The target is an odorant-binding protein from Braconidae.

Target sequence: MAKFLLSFVNILLLVAYVQSGPVPEEFLDVQPTIRATCVKESGIPSEDLVNKAAKGEFTDDPQLKCYLKCIFDQFRLVSKRGINFDAMLALSPPSMKESATKMIKECRETKGKEGDLCDLSYEVTKCLYNSNPETYFIL

Starting nanobody sequence: EVQLVESGGGLVQPGRSLTLSCAASGFPFSSFLMGWYRQAPGKQRELVAAILGDTDYYADSVKGRFTISRDNAKNSIYLQMNSLRPEDTALYYCAALDIDEGLRRYWGQGTQVTVSS

Predicted structure:
Amino acid sequence: MAKFLLSFVNILLLVAYVQSGPVPEEFLDVQPTIRATCVKESGIPSEDLVNKAAKGEFTDDPQLKCYLKCIFDQFRLVSKRGINFDAMLALSPPSMKESATKMIKECRETKGKEGDLCDLSYEVTKCLYNSNPETYFIL
Amino acid sequence: EVQLVESGGGLVQPGRSLTLSCAASGFPFSSFLMGWYRQAPGKQRELVAAILGDTDYYADSVKGRFTISRDNAKNSIYLQMNSLRPEDTALYYCAALDIDEGLRRYWGQGTQVTVSS
């Protein structure tokens, strides 16, 4: 009985220490340019909130939300109809296909505030992190 | 067929300037992320500068000295390299990235820049 409690505590501590994964090699050379574009477009005052979101800390900040929408927009993953999850899966690197399939299946029904694509993008990003923190990354 | 052809490399003295050109064909030029990469002997290829729409980016080692520009009418990008240093010696590659096609990358053959000390 006590060993099962220690096991649950260890599992919770491991989850608490799980850090987001690295940016896949396929995105490394474009990351600085995409980030510069979306910092400019969102008006976010610094990359601090973006770096926190990359580690799973999602500040409730309108400029961060619109930064995330800008990222999806650069890859044509967001429109008036919402997030294109099929395109998101197609874009995912081959090494991540299995993980991305599961994450997208879990997050397809994510909703934001009505008519607010920045909020939708923020909520989808949080869902992707919660679904697989080890594979999750942010540009 | 996508083609990228670099030109303008050469041998120059430290502190001088050089302009690289890259002529592109076979794709919708204005919608691609375009960039200059370089590879010095024994080193990995590294991003030098990139341009997407109206936004440009520079590696820290060249910021303030190099300028990337784009001419959509000529389907070309340029790299103006000022205040050249011996450590800028490398084979310079033009690259195009198709964001819509799974981030497929296209590379030119490269043009050599040599800055003699």

Every structure and binding outcome we look at is a computer prediction, and none has been measured in the laboratory.

## Step 1: Tyr57→Ile

We begin in the binder's CDR2 loop, where Tyr57 rests against the target's Pro32 and Thr33. Substituting isoleucine is predicted to impair binding. The model can no longer place the binder with confidence, so we have no new contacts to read; perhaps a branched, wholly nonpolar side chain fits poorly here. We keep the starting design.

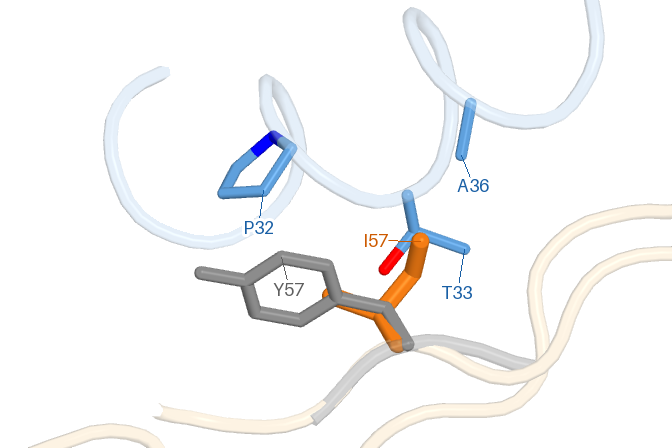
Tyr57→Ile, overlaid on the earlier pose, with the old side chain in gray, the new one in orange, and target residues Pro32, Thr33 and Ala36 in blue. In every panel, a dashed line is a polar contact in that particular model; the description keeps to bonds found in a majority of the models.

## Step 2: Leu103→Ile and Arg105→Gln

Now to CDR3. Leu103 touches the target's Phe27 and Phe75, while Arg105 forms a salt bridge with target Asp29 and a hydrogen bond to the backbone of Glu26. With both substitutions, the nanobody is less likely to bind, by the model, and we drop them. No reliable pose emerges. Glutamine cannot supply arginine's charge, a plausible cost, though we cannot separate the two changes.

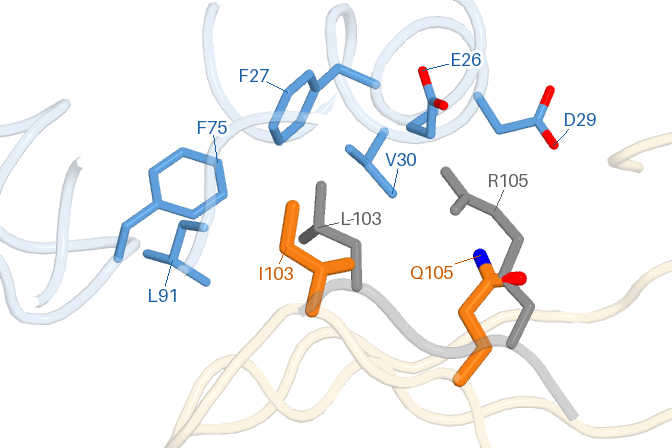
Leu103→Ile and Arg105→Gln, with target Glu26, Phe27, Asp29 and Phe75.

## Step 3: Leu52→Val

Leu52, in CDR2, only grazes the target's Thr33, Ile34, Thr37 and Gln74. Shortening it to valine is predicted to be harmful, so leucine stays. The variant's placement is uncertain, and such light contacts hardly explain the loss, though leucine's reach may matter.

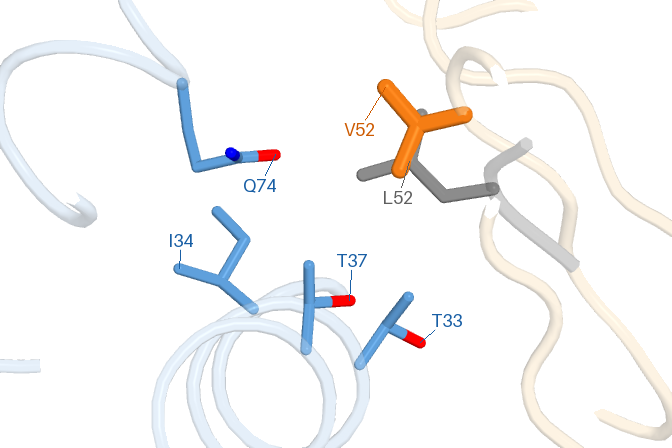
Leu52→Val beside target Thr33, Ile34, Thr37 and Gln74.

## Step 4: Ile99→Ser

In CDR3, Ile99 leans on the target's Phe75. Serine here is predicted to be damaging, and we stay with the starting design. The model settles on no trustworthy arrangement, but a small polar side chain is probably a poor partner for that aromatic ring.

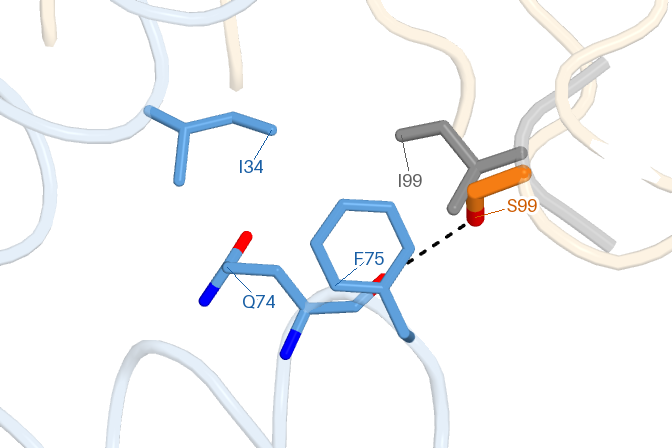
Ile99→Ser near target Ile34, Gln74 and Phe75.

## Step 5: Ile99→Leu

Take the same isoleucine, against target Phe75, and move its branch one carbon outward. This is predicted to improve binding greatly. Leu99 touches both Phe75 and Ile34 on the target, and the binder's Leu52 now settles against target Thr37. Since the two isomers are similarly hydrophobic, the gain probably comes from shape. This becomes the best design so far.

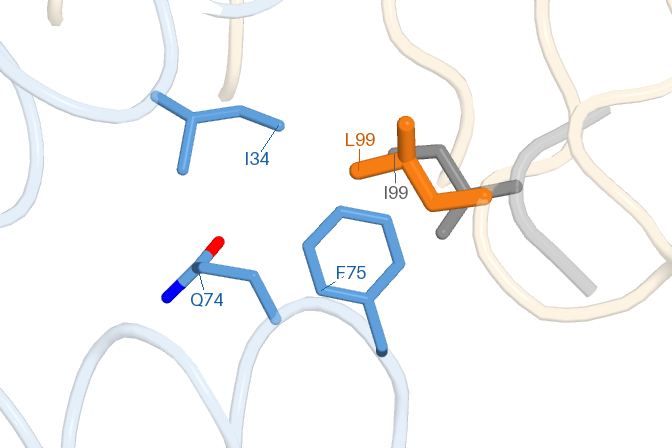
Ile99→Leu near target Ile34, Gln74 and Phe75.

## Step 6: Tyr57→Ser and Leu97→Ile

Here we change two loops: Tyr57 in CDR2 lies on target Pro32 and Thr33, and Leu97 in CDR3 on target Val30. Together, the substitutions are predicted to be helpful.

Ser57 keeps both neighbors and adds a hydrogen bond to Thr33. Ile97 still meets Val30, and the binder's framework Leu47 gains contact with target Asp29. Serine shares with tyrosine a hydroxyl that isoleucine lacks, which may suit position 57, but neither substitution can claim the credit alone. We carry both forward.

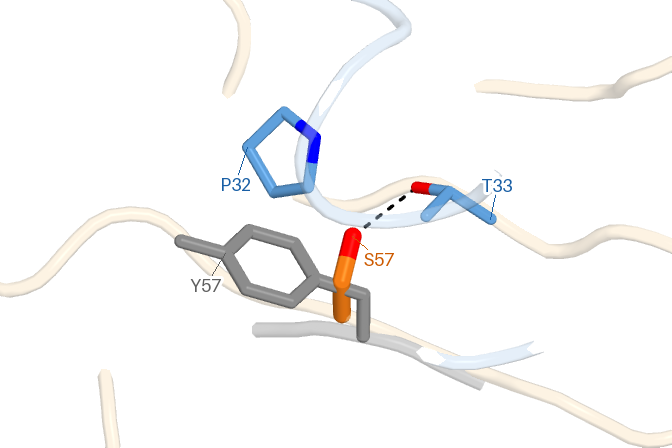
Tyr57→Ser with target Pro32 and Thr33.

## Step 7: Asp54→Trp and Leu103→Met

Asp54 in CDR2 just brushes the target's Lys40, and Leu103 now lies against target Glu26 and Phe27. The pair of substitutions is predicted to impair binding, and neither is kept.

Trp54 gets no better hold on Lys40, while Met103 reaches target Phe27, Val30 and Phe75. These contacts do not readily explain the result. One possibility is that we have traded a weak charge attraction for a large ring with little to cover.

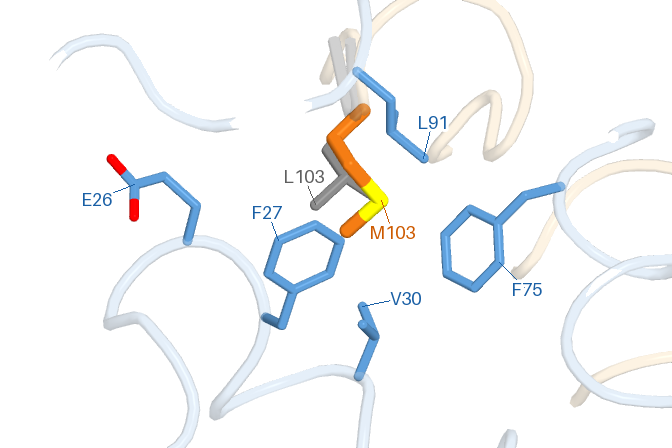
Leu103→Met among target Glu26, Phe27, Val30 and Phe75.

## Step 8: Leu103→Val and Arg105→Asn

Again Leu103 starts on target Glu26 and Phe27, with Arg105 holding target Asp29 and the Glu26 backbone. Shortening both makes the design far less likely to bind, by the model.

Val103 touches target Phe27 and Val30, and the binder's Leu99 also picks up Val30, but Asn105 has no lasting partner. The added nonpolar contact apparently cannot pay for the lost salt bridge and hydrogen bond. We set this pair aside.

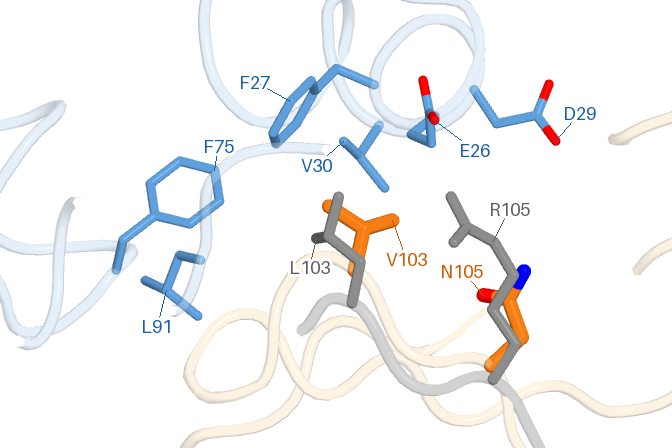
Leu103→Val and Arg105→Asn, with target Glu26, Phe27, Asp29 and Val30.

## Step 9: Asp98→Lys and Asp100→Trp

Consider two acidic residues in CDR3. Asp98 has no stable contact with the target, whereas Asp100 lies against target Arg76 and forms a salt bridge with it. Replacing both is predicted to be advantageous, giving us a new best design so far.

Trp100 gives up the salt bridge but covers both Arg76 and Phe75 of the target; Lys98 remains unengaged. Elsewhere, binder Leu52 gains target Ile34, and binder Ile97 leaves target Val30. A broad indole ring can lie against both an aromatic ring and arginine's flat charged group, which may explain the gain, although the charge reversal at 98 could contribute.

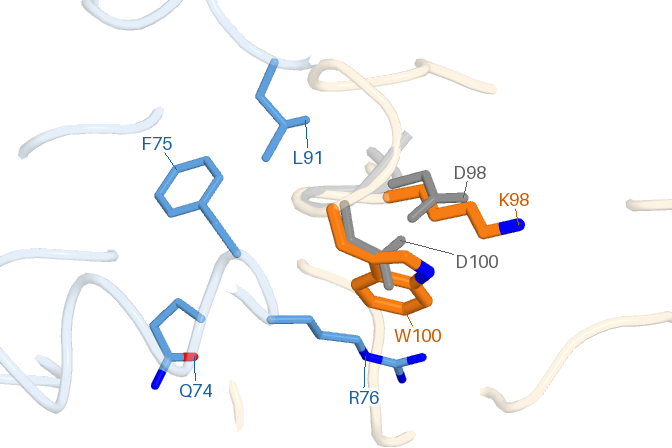
Asp98→Lys and Asp100→Trp, with target Gln74, Phe75, Arg76 and Leu91.

## Step 10: Asp54→Lys and Ser57→Tyr

Back in CDR2, Asp54 skims target Lys40, and Ser57 now simply rests on target Thr33. The two substitutions are predicted to be harmless, without offering a gain.

Lys54 makes a backbone hydrogen bond to Lys40, and Tyr57 covers target Pro32 as well as Thr33. Binder Ile97 regains target Val30, while binder Leu47 loses target Asp29. These exchanges may cancel out, and the best design so far stands.

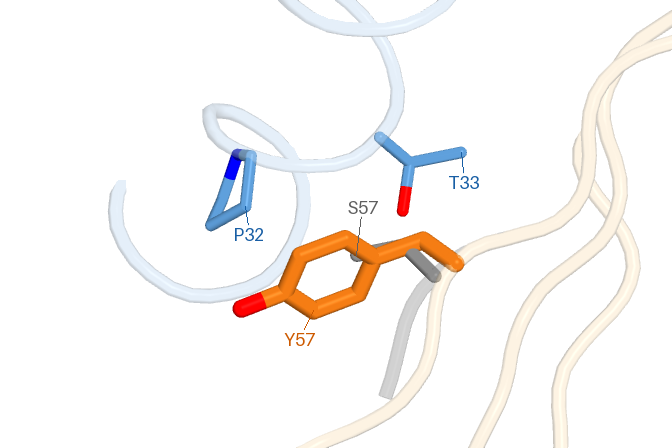
Ser57→Tyr with target Pro32 and Thr33.

## Step 11: Trp100→Lys and Arg105→Gln

Trp100 spans the target's Phe75 and Arg76, and Arg105 links to its Glu26 and Asp29. Changing both is predicted to be very damaging, so we keep neither substitution.

Lys100 touches only Arg76, a like charge, and Gln105 finds no consistent partner. Binder Ala50 also loses target Thr33, although Ile97 and Leu99 both gain target Val30. We have probably weakened two attachment points at once.

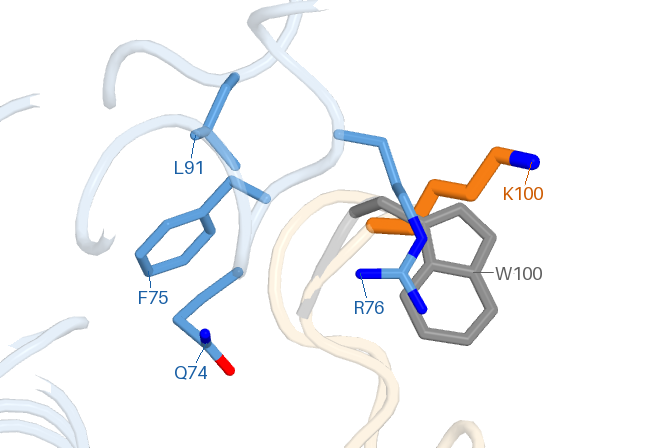
Trp100→Lys near target Gln74, Phe75, Arg76 and Leu91.

## Step 12: Leu52→Thr and Thr55→Pro

These CDR2 residues face a target helix, Leu52 at Ile34 and Thr37, and Thr55 at Ala36 and Thr37. The substitutions are predicted to impair binding severely and are discarded. Without a dependable pose, we can only speculate: threonine offers less nonpolar reach, and proline may distort the loop.

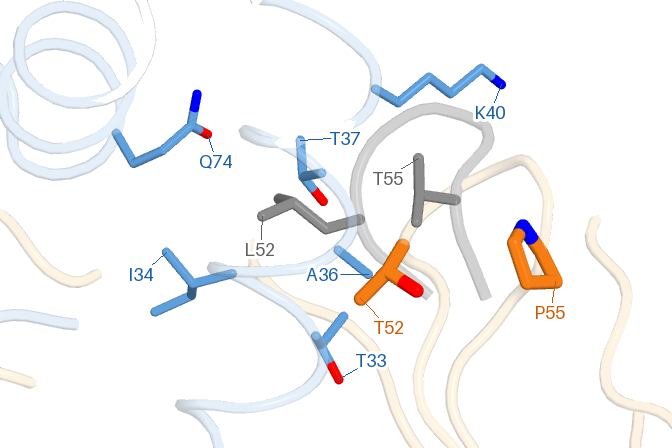
Leu52→Thr and Thr55→Pro, overlaid on the earlier pose, with target Ile34, Ala36 and Thr37.

## Step 13: Leu33→Val and Leu103→Ile

The binder's Leu33, in CDR1, meets target Val30 and Thr33, while its Leu103 now contacts target Glu26, Phe27 and Phe75. This pair is predicted to be tolerated, leaving things about level, and we retain both leucines.

Val33 falls out of regular contact, and Ile103 keeps the two phenylalanines. Binder Ser57 and Ile97 gain target Pro32 and Val30, respectively, while binder Leu52 loses Ile34 and Trp100 loses Phe75. The interface seems able to redistribute its packing. That hints that losing Arg105 was the trouble in step 2, though the surrounding design differs.

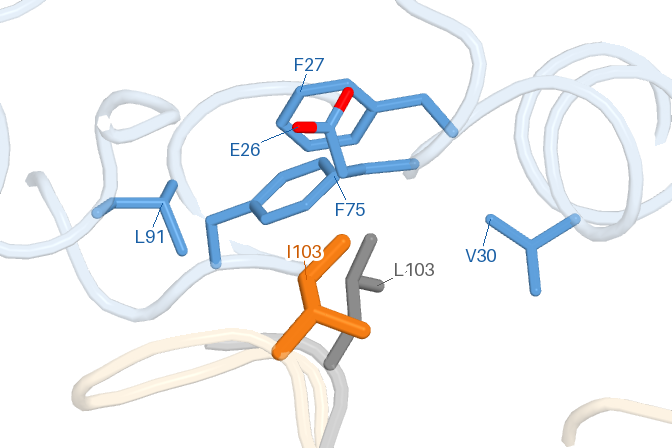
Leu103→Ile among target Glu26, Phe27, Val30 and Phe75.

## Step 14: Leu99→Asp

Leu99 now nestles among the target's Ile34, Gln74 and Phe75. With aspartate there, the model finds the nanobody much less likely to bind. Asp99 makes only glancing contact with target Gln74, Phe75, Arg76 and Leu91. As with serine earlier, a polar group seems unable to replace hydrophobic packing, and burying a charge would add to the cost. Leucine stays.

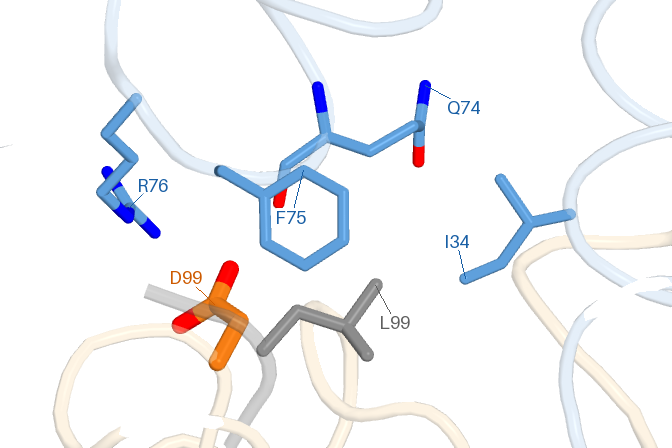
Leu99→Asp with target Ile34, Gln74, Phe75 and Arg76.

## Step 15: Asp56→Pro

Asp56 sits in CDR2 with no persistent target contact. Proline is predicted to leave binding essentially unchanged. It finds no partner either, though binder Leu52 gains target Gln74. Presumably this side chain lies too far from the target to matter much. We continue with aspartate.

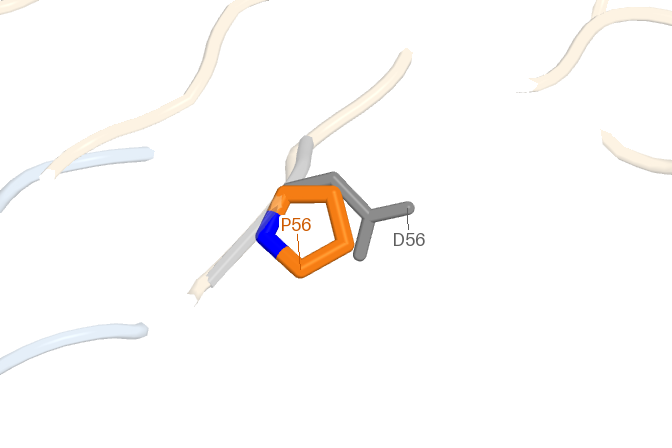
Asp56→Pro, with no target residue near enough to draw.

## Step 16: Ser31→Ala and Trp100→Arg

Ser31 in CDR1 lightly touches target Arg76, and Trp100 lies across that arginine and target Phe75. The combination is predicted to be harmful and is not carried forward.

Ala31 makes no sustained contact. Arg100 keeps both of tryptophan's neighbors but brings a positive charge close to Arg76. Repulsion is a likely explanation, consistent with lysine at this position, although neither was tried alone.

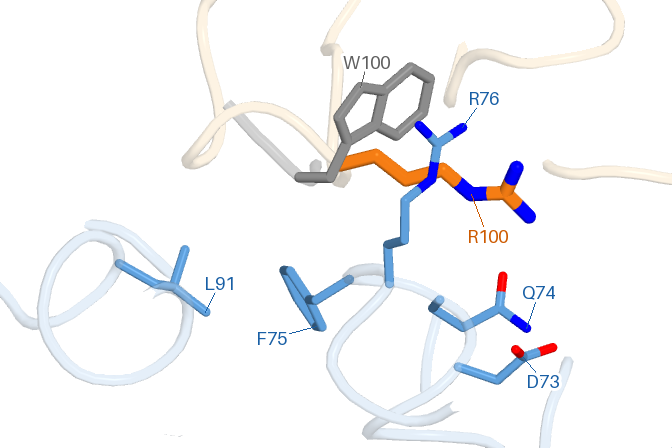
Trp100→Arg near target Asp73, Gln74, Phe75 and Arg76.

## Step 17: Leu52→Tyr and Arg105→Leu

Leu52 presses against target Ile34 and Thr37, and Arg105 makes its polar links to target Glu26 and Asp29. By the model, this variant is less likely to bind than the best design so far, which we keep.

Tyr52 preserves leucine's contacts and adds target Gln74, with a hydrogen bond, but Leu105 is left without a partner. The binder gains packing on target Val30 and Ile34, while its Ala50 and Ser57 lose Thr33 and its Thr55 loses Thr37. The missing arginine and the loosened CDR2 contacts may outweigh the gains; tyrosine's own effect remains unknown.

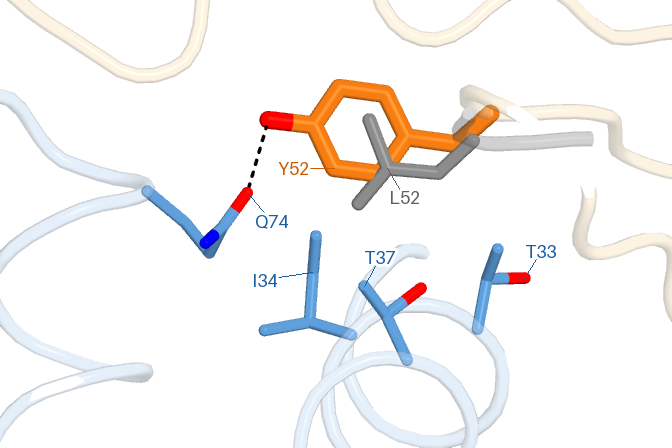
Leu52→Tyr beside target Thr33, Ile34, Thr37 and Gln74.

## Step 18: Thr55→Trp

Thr55, in CDR2, sits against the target's Ala36 and Thr37. Tryptophan here is predicted to be highly damaging, so threonine remains. Trp55 touches target Thr37 and Lys40 but leaves Ala36, and over in CDR3, Leu103 loses target Phe75. The ring may be too bulky to lie close to the helix without shifting the binder.

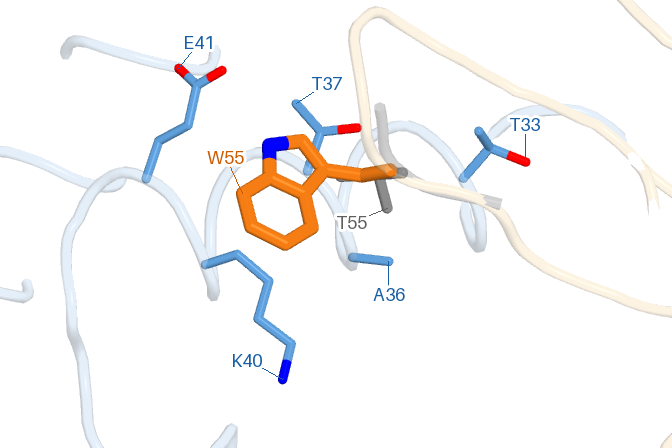
Thr55→Trp with target Ala36, Thr37 and Lys40.

## What this target asks of a binder

The best design overall is the one from step 9, carrying Tyr57→Ser, Leu97→Ile, Asp98→Lys, Ile99→Leu and Asp100→Trp. The model is confident of its interface and finds it far more likely to bind than the starting design.

Its sequence: EVQLVESGGGLVQPGRSLTLSCAASGFPFSSFLMGWYRQAPGKQRELVAAILGDTDSYADSVKGRFTISRDNAKNSIYLQMNSLRPEDTALYYCAAIKLWEGLRRYWGQGTQVTVSS

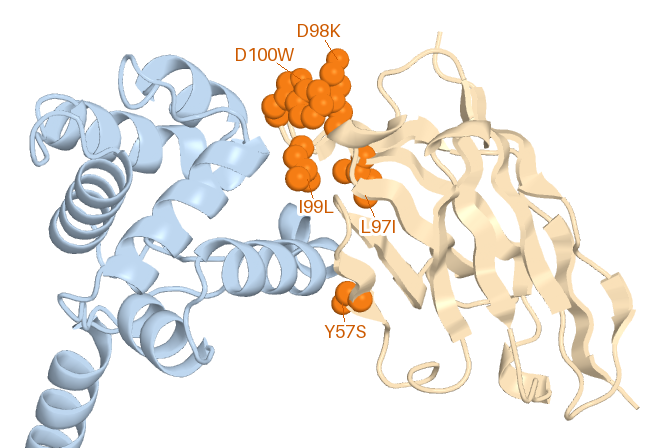
The whole final complex, with the target in pale blue, the binder in pale orange, and side chains that differ from the start as orange spheres.

So what do the predictions favor? The clearest preference is for leucine at binder position 99, against target Ile34, Gln74 and Phe75, where single substitutions point to both hydrophobicity and shape. Nearby, they favor tryptophan at 100, across target Phe75 and Arg76, and a nonpolar residue such as leucine or isoleucine at 103, against target Phe27 and Phe75. They also favor arginine at 105, reaching target Asp29 and the Glu26 backbone. Every variant lacking it fares worse, although our evidence for 100, 103 and 105 comes entirely from paired substitutions.

Along the target helix, the predictions favor leucine at binder position 52 and a compact threonine at 55, with serine or tyrosine at 57. The binder's Leu33 and Ala50 add packing around target Thr33, and its framework Tyr37 and Leu47 meet target Asp29, the tyrosine with a hydrogen bond. Binder positions 33 and 56 appear more forgiving.

The predictions argue against a small polar or acidic residue at 99, valine at 52, a bulky ring at 55 and isoleucine at 57. With less certainty, they also warn against placing a positive charge at 100, beside target Arg76, or giving up the arginine at 105.